# Nanobody substitutions against a bacterial UBP-type domain-containing protein

The target was a bacterial UBP-type domain-containing protein: MDLDGACTHINALGAVTRPKKLECEDCIKIGADWVHLRTCQTCGGTRCCDSSPNRHASRHAKSSGHPVVSSAEPGERWLYCYPDDNAAEY

The starting nanobody, numbered sequentially along its chain, was: EVQLVESGGGVVQPGRSLRLSCAASGFTIRLNFMSWVRQAPGKGLEWIGDIRLGGRLYYNPSLKSLVTISRDDSTNTLYLQMNSLRAEDTAIYYCAKKSIDTPDLFQLWGKGTLVTVSS

A model of the two together, with the target as the first chain:
Amino acid sequence: MDLDGACTHINALGAVTRPKKLECEDCIKIGADWVHLRTCQTCGGTRCCDSSPNRHASRHAKSSGHPVVSSAEPGERWLYCYPDDNAAEY
Amino acid sequence: EVQLVESGGGVVQPGRSLRLSCAASGFTIRLNFMSWVRQAPGKGLEWIGDIRLGGRLYYNPSLKSLVTISRDDSTNTLYLQMNSLRAEDTAIYYCAKKSIDTPDLFQLWGKGTLVTVSS
């Protein structure tokens, strides 16, 4: 992609992966709640943000090395790169 | 040089309106989560609202009818419009940059601008 202000990890994406379901897949397994959702742009999993009790999305990024998430919140069209602390609109 | 500088504070009569500005340098406010927060004398911090990517707005429900947050991407400036000001709106008003994935974490603060609502 060629997004304004985007880092190389974000611009390496061919297309944005949408969430399969609007839920944190890891929170569901343990019956936990979340605040906001992020969808991993490498594997397609949707997980909770760092304002959530369990912070599954950032934990996944750290453990997997998958750098970029999209917001899975309705009406939000942005990407975020954990290593570069960089965001872009699409 | 990464910084936030608020302006527009001062003494204002009850019932009047006031617009605060926050000039950002060293980063692009359009690509970040930006906030207004206030602190009344002797009180804790009170979150006013955010403007996020795409211009999406989030407000403290108790203040939503009294304030409007906007930004001008061409000047990299954040605004807070406050209406029908009351004595309890007297506070130091800060603009701040939030972490995108930890939205309760403030990464950068301005120095603040004092608003005094007094007759």

All structures and binding outcomes here came from prediction rather than measurement.

## CDR2 and CDR1 at the target's Glu89, Glu76 and Trp78

The first trial, Gly54Lys, replaced a CDR2 glycine whose backbone hydrogen-bonded to target Glu89. Predicted affinity fell, and the starting design remained the parent. The variant could not be placed reliably, so it is only a guess that a long side chain disturbed this turn.

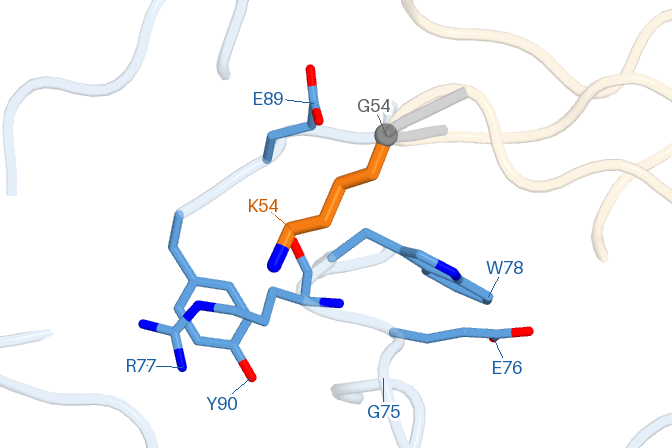
Gly54Lys is overlaid on the parent's pose, with the old residue gray, the new one orange, and target residues including Glu76, Trp78 and Glu89 blue. Here and below, any dashes link polar atoms that lie close in one sampled model; the text counts only contacts that most of the models share.

Tyr58Ser removed a CDR2 tyrosine that hydrogen-bonded to target Glu76. The computed verdict was reduced binding, and the parent stayed. No dependable pose emerged, but serine's hydroxyl may have been a poor replacement for a whole aromatic side chain.

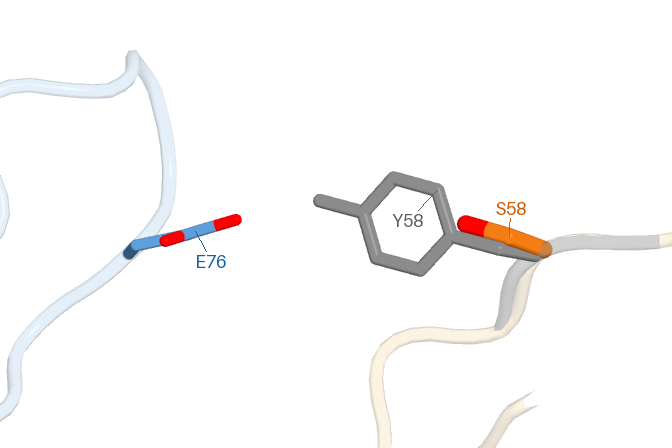
Tyr58Ser is overlaid on the parent's pose beside target Glu76.

Phe33Leu changed the CDR1 ring that rested against target Trp78. The predicted consequence was weakened binding, so Phe33 was kept. The variant's placement was uncertain; leucine perhaps matched the flat indole less well.

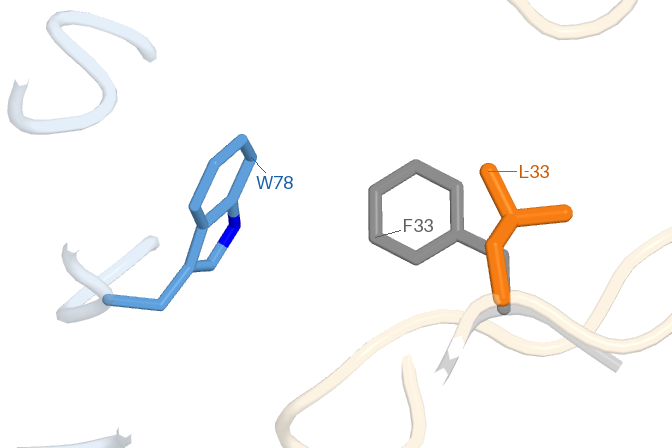
Phe33Leu is shown with target Trp78.

## The target's acidic Asp50 and Glu76

Thr102Asn altered a CDR3 residue lying against target Asp50. Of parent and variant, the better predicted binder was the variant, which became the parent. Asn102 touched the same aspartate, so the contacts did not explain the gain.

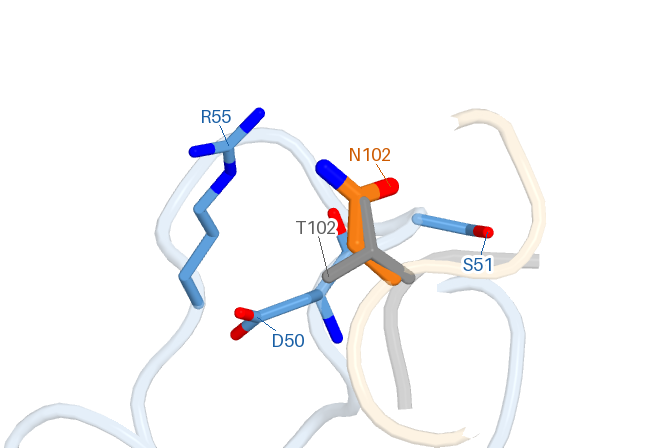
Thr102Asn is shown with target Asp50, Ser51 and Arg55.

Arg56Ile replaced a CDR2 arginine that hydrogen-bonded to the backbone of target Pro74 and met target Glu76 through packing and a salt bridge. The variant was expected to bind more avidly and was carried forward. Ile56 retained only the packing. Exposed polar contacts may have repaid little of the cost of ordering and desolvating a flexible arginine.

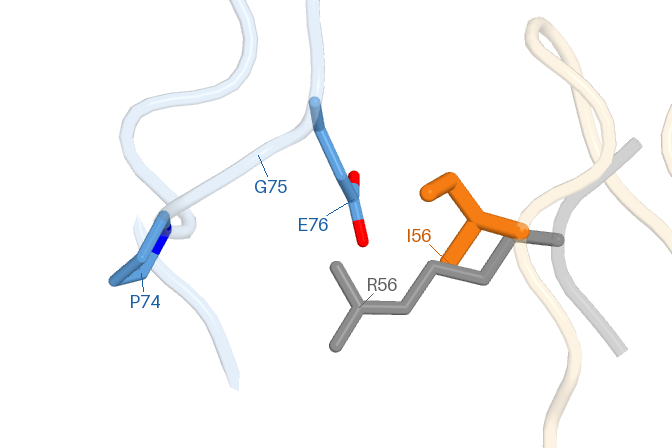
Arg56Ile is shown with target Pro74, Gly75 and Glu76.

## The loops around the target's Trp78 and Tyr80

Leu31Met and Phe33Met came together in CDR1, where Leu31 grazed target Asp4, Ala87, Ala88 and Glu89, and Phe33 contacted target Trp78. Predicted affinity fell sharply, and both were dropped. The model found no reliable pose. Losing the ring would fit the Phe33Leu result, although neither methionine was tested alone.

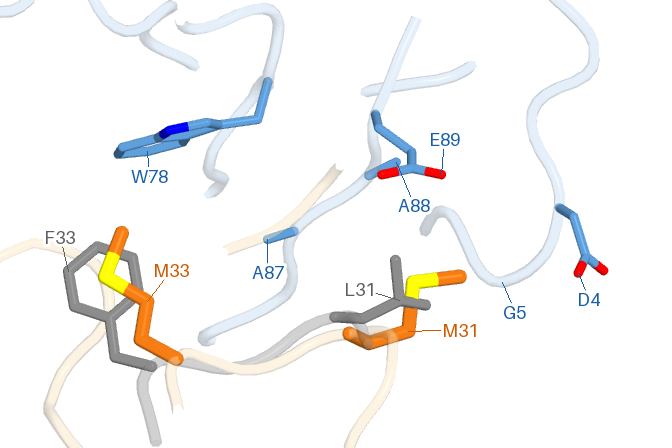
Leu31Met and Phe33Met are shown with target residues including Asp4, Trp78, Ala88 and Glu89.

The next trial paired Leu53Ile in CDR2 with Pro103Glu in CDR3. Leu53 had lain against target Trp78, Ala87 and Glu89, and Pro103 against target Asp50. The modelled verdict was improved binding, and both entered the parent.

Ile53 kept the Trp78 and Glu89 contacts. Glu103 packed and hydrogen-bonded with target His36 and Ser51, the latter bond involving backbone, and formed a salt bridge with target Arg38. Elsewhere in the binder, Leu31 settled onto target Ala88, Arg52 no longer sat near the like-charged Arg38, and Gly54 lost its bond to Glu89. Better shape and charge matching could both have helped; this trial did not separate them.

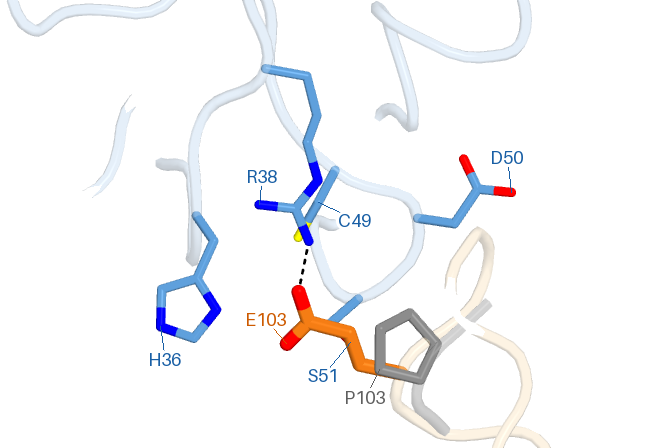
Pro103Glu is shown with target residues including His36, Arg38 and Ser51.

Ile100Arg changed a CDR3 residue nestled against target Trp78 and Tyr80. The predicted consequence was greatly weakened binding, so Ile100 stayed. Arginine touched target Tyr80 and Ala87, salt-bridged to target Asp85 and hydrogen-bonded to its backbone, but left Trp78. The new polar bonds apparently could not replace hydrophobic cover across both rings.

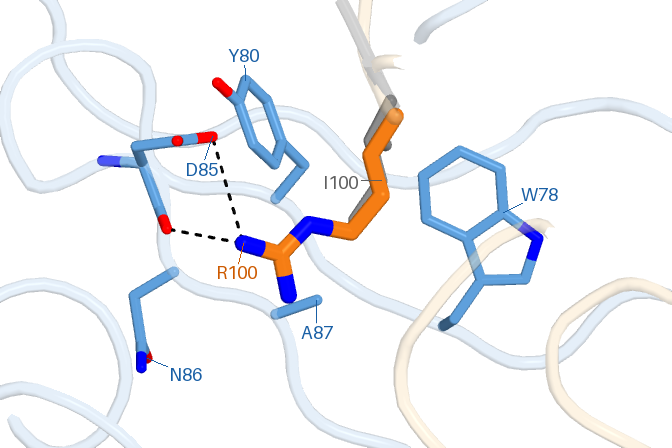
Ile100Arg is shown with target residues including Trp78, Tyr80 and Asp85.

Asp101Ile replaced a CDR3 aspartate that leaned on target Tyr80 and Tyr82, close to the negative charge of target Asp50. Neither parent nor variant was clearly the better predicted binder, and the parent stood. Ile101 kept both tyrosine contacts and made a backbone-to-backbone hydrogen bond with Asp50. In this parent, the carboxylate seemed to offer little net benefit.

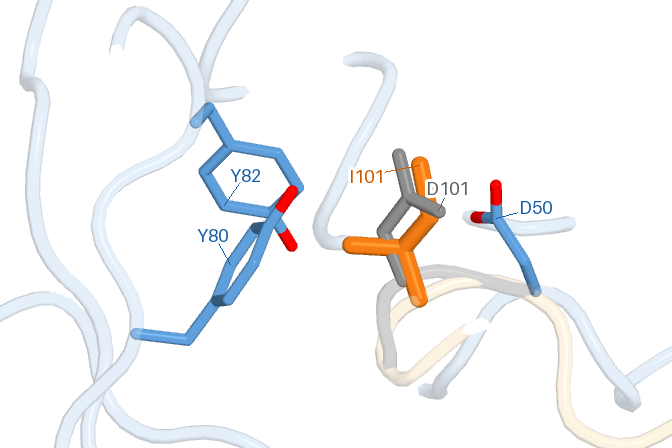
Asp101Ile is shown with target Asp50, Tyr80 and Tyr82.

Ile53Glu altered the CDR2 contact with target Trp78 and Glu89. The variant was expected to bind far less avidly and was set aside. Its pose was unresolved, but a carboxylate here would plausibly sacrifice nonpolar packing and repel Glu89.

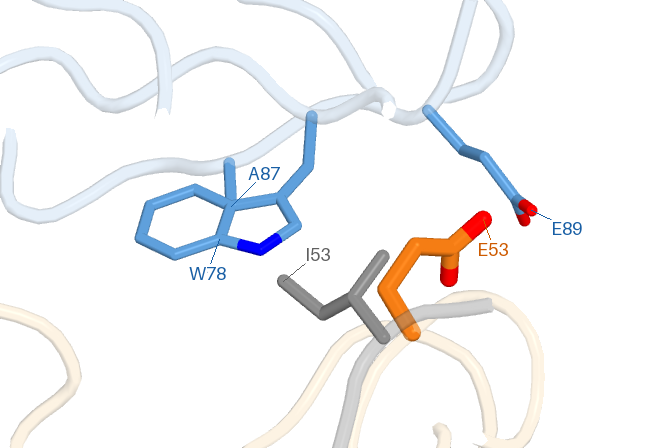
Ile53Glu is overlaid on the parent's pose with target Trp78, Ala87 and Glu89.

Ser99His changed a CDR3 serine that had no consistent target contact. Predicted affinity rose, and the variant became the parent. His99 packed against target Tyr80 and hydrogen-bonded to it. Binder Asp101 gained a salt bridge to target Arg38, contact with target Cys49 and a hydrogen bond to the backbone of target Asp50. Meanwhile, binder Glu103 lost its Arg38 bridge and its packing with target His36, and binder Tyr58 lost its bond to target Glu76. The benefit may have come from both the new ring contact and a resettled CDR3.

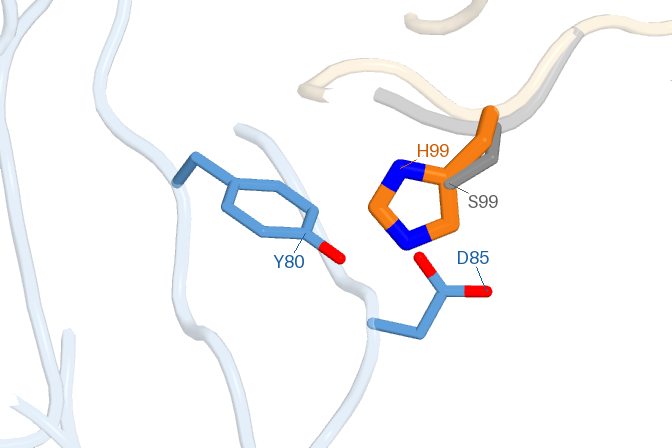
Ser99His is shown with target Tyr80 and Asp85.

## CDR2 and CDR3, from the target's His36 to Glu89

Tyr58Phe removed the hydroxyl from a CDR2 residue that now only brushed target His36 and Glu76. The computed verdict was essentially unchanged binding, and Tyr58 was retained. Phe58 made no persistent target contact, suggesting that the hydroxyl was dispensable in this parent. The earlier loss with serine might reflect a role for the ring in supporting the loop.

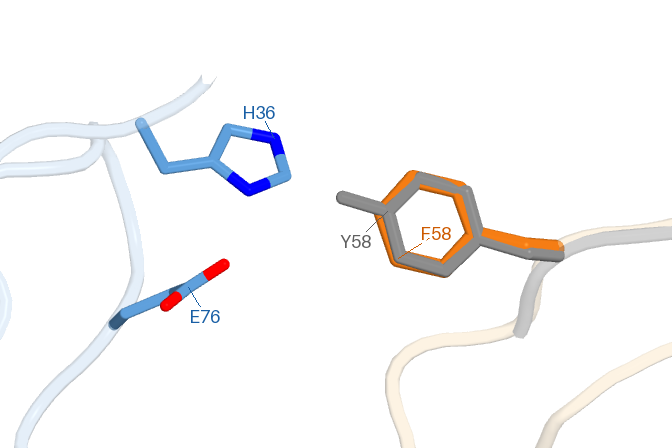
Tyr58Phe is shown with target His36 and Glu76.

Gly54Ile and Glu103Asn were tried together. Gly54 had only skimmed target Glu89, while Glu103 met target Ser51 through packing and a backbone hydrogen bond. The predicted consequence was weakened binding, and neither was kept.

Ile54 touched target Glu76, Trp78 and Glu89, with a backbone bond to the last, and Asn103 added a hydrogen bond to Ser51. Binder Ile53 reached target Ala87 and Ala88, while binder Leu31 left Ala88. The added contacts did not explain the decline; strain at position 54 or lost charge at 103 could have contributed.

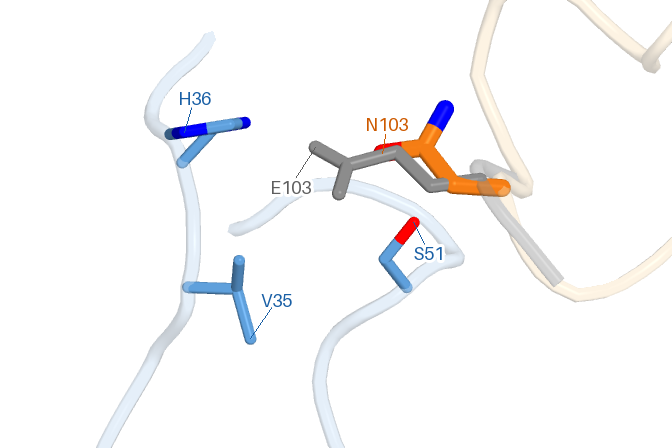
Glu103Asn is shown with target Val35, His36 and Ser51.

Asp101Asn neutralized a CDR3 residue that now salt-bridged to target Arg38. Although still near the charge of target Asp50, it also packed against the target's Cys49, Asp50, Tyr80 and Tyr82, and hydrogen-bonded to Tyr82 and the backbone of Asp50 and Ser51. The better predicted binder was by far the parent, which stayed.

Asn101 kept both tyrosine contacts and bonds to Asp50, but lost Arg38, Cys49 and Ser51. Binder His99 left Tyr80, and binder Leu31 left target Ala88. Binder Glu103 regained the Arg38 bridge and binder Tyr58 its bond to target Glu76, without compensating. Given the neutral Asp101Ile result, the charge probably mattered only in the arrangement that accompanied His99.

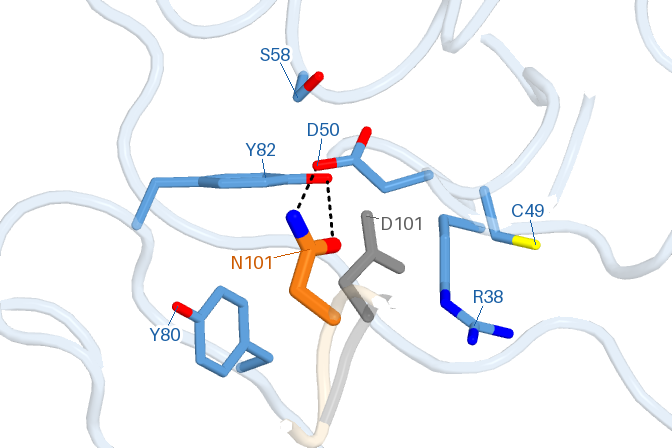
Asp101Asn is shown with target residues including Arg38, Asp50, Tyr80 and Tyr82.

Ile53Leu restored the starting CDR2 residue where isoleucine touched target Trp78 and Glu89. The variant was expected to bind less avidly, so Ile53 remained. Leucine kept both partners, and binder Gly54 regained its backbone bond to Glu89, but binder Leu31 lost target Ala88. Isoleucine's branching probably fitted better, suggesting that it had contributed to the earlier paired gain.

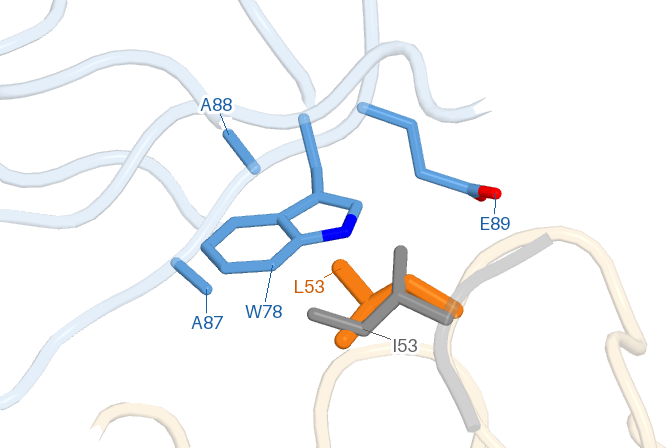
Ile53Leu is shown with target Trp78, Ala87, Ala88 and Glu89.

His99Ile and Asp101Phe replaced the CDR3 histidine bonded to target Tyr80 and the aspartate engaging the target's Arg38, Cys49 to Ser51, Tyr80 and Tyr82. Predicted affinity fell, and the parent was retained. Ile99 found no stable partner, and Phe101 touched only the tyrosines. Binder Glu103 lost its backbone bond with Ser51, binder Gln107 lost its bond to target Asp85, and binder Arg52 approached the like-charged Arg38. Binder Tyr58 gained contacts with target His36 and Glu76, apparently too little to replace the polar network. Neither substitution could be blamed alone.

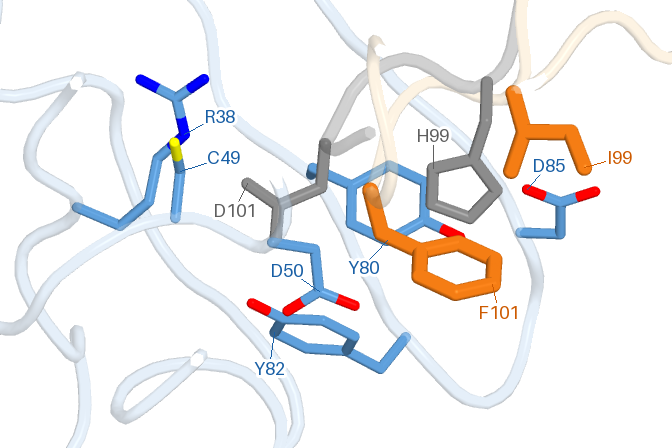
His99Ile and Asp101Phe are shown with target residues including Arg38, Asp50, Tyr80 and Tyr82.

## The whole interface

The best design carried Leu53Ile, Arg56Ile, Ser99His, Thr102Asn and Pro103Glu. Its interface was confidently modelled, and its predicted binding was far better than the starting design's.

Its sequence was: EVQLVESGGGVVQPGRSLRLSCAASGFTIRLNFMSWVRQAPGKGLEWIGDIRIGGILYYNPSLKSLVTISRDDSTNTLYLQMNSLRAEDTAIYYCAKKHIDNEDLFQLWGKGTLVTVSS

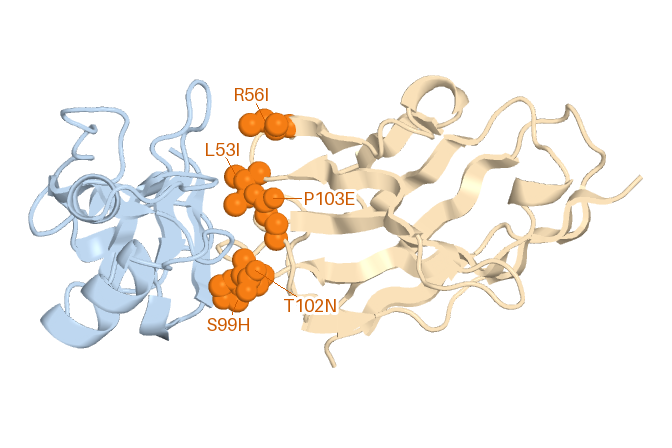
The final complex shows the target in pale blue and the binder in pale orange, with side chains that differ from the start as orange spheres.

The predictions favored covering the target's Trp78 and Tyr80 with an aromatic ring at binder position 33, isoleucines at 53 and 100, and a hydrogen-bonding histidine at 99. Alongside His99, they favored aspartate at 101, paired with target Arg38. They also preferred isoleucine to arginine at 56 and asparagine to threonine at 102, with glycine at 54 and an aromatic residue at 58. Binder Glu103 was never tested alone, and binder Arg30, which bridged target Asp4 and Glu89, was never varied.

The predictions argued against charged replacements at 53 or 100, removing the rings at 33 or 58, bulk at 54, and neutralizing Asp101 once His99 was present. Extra hydrogen bonds or salt bridges did not by themselves signal better predicted binding.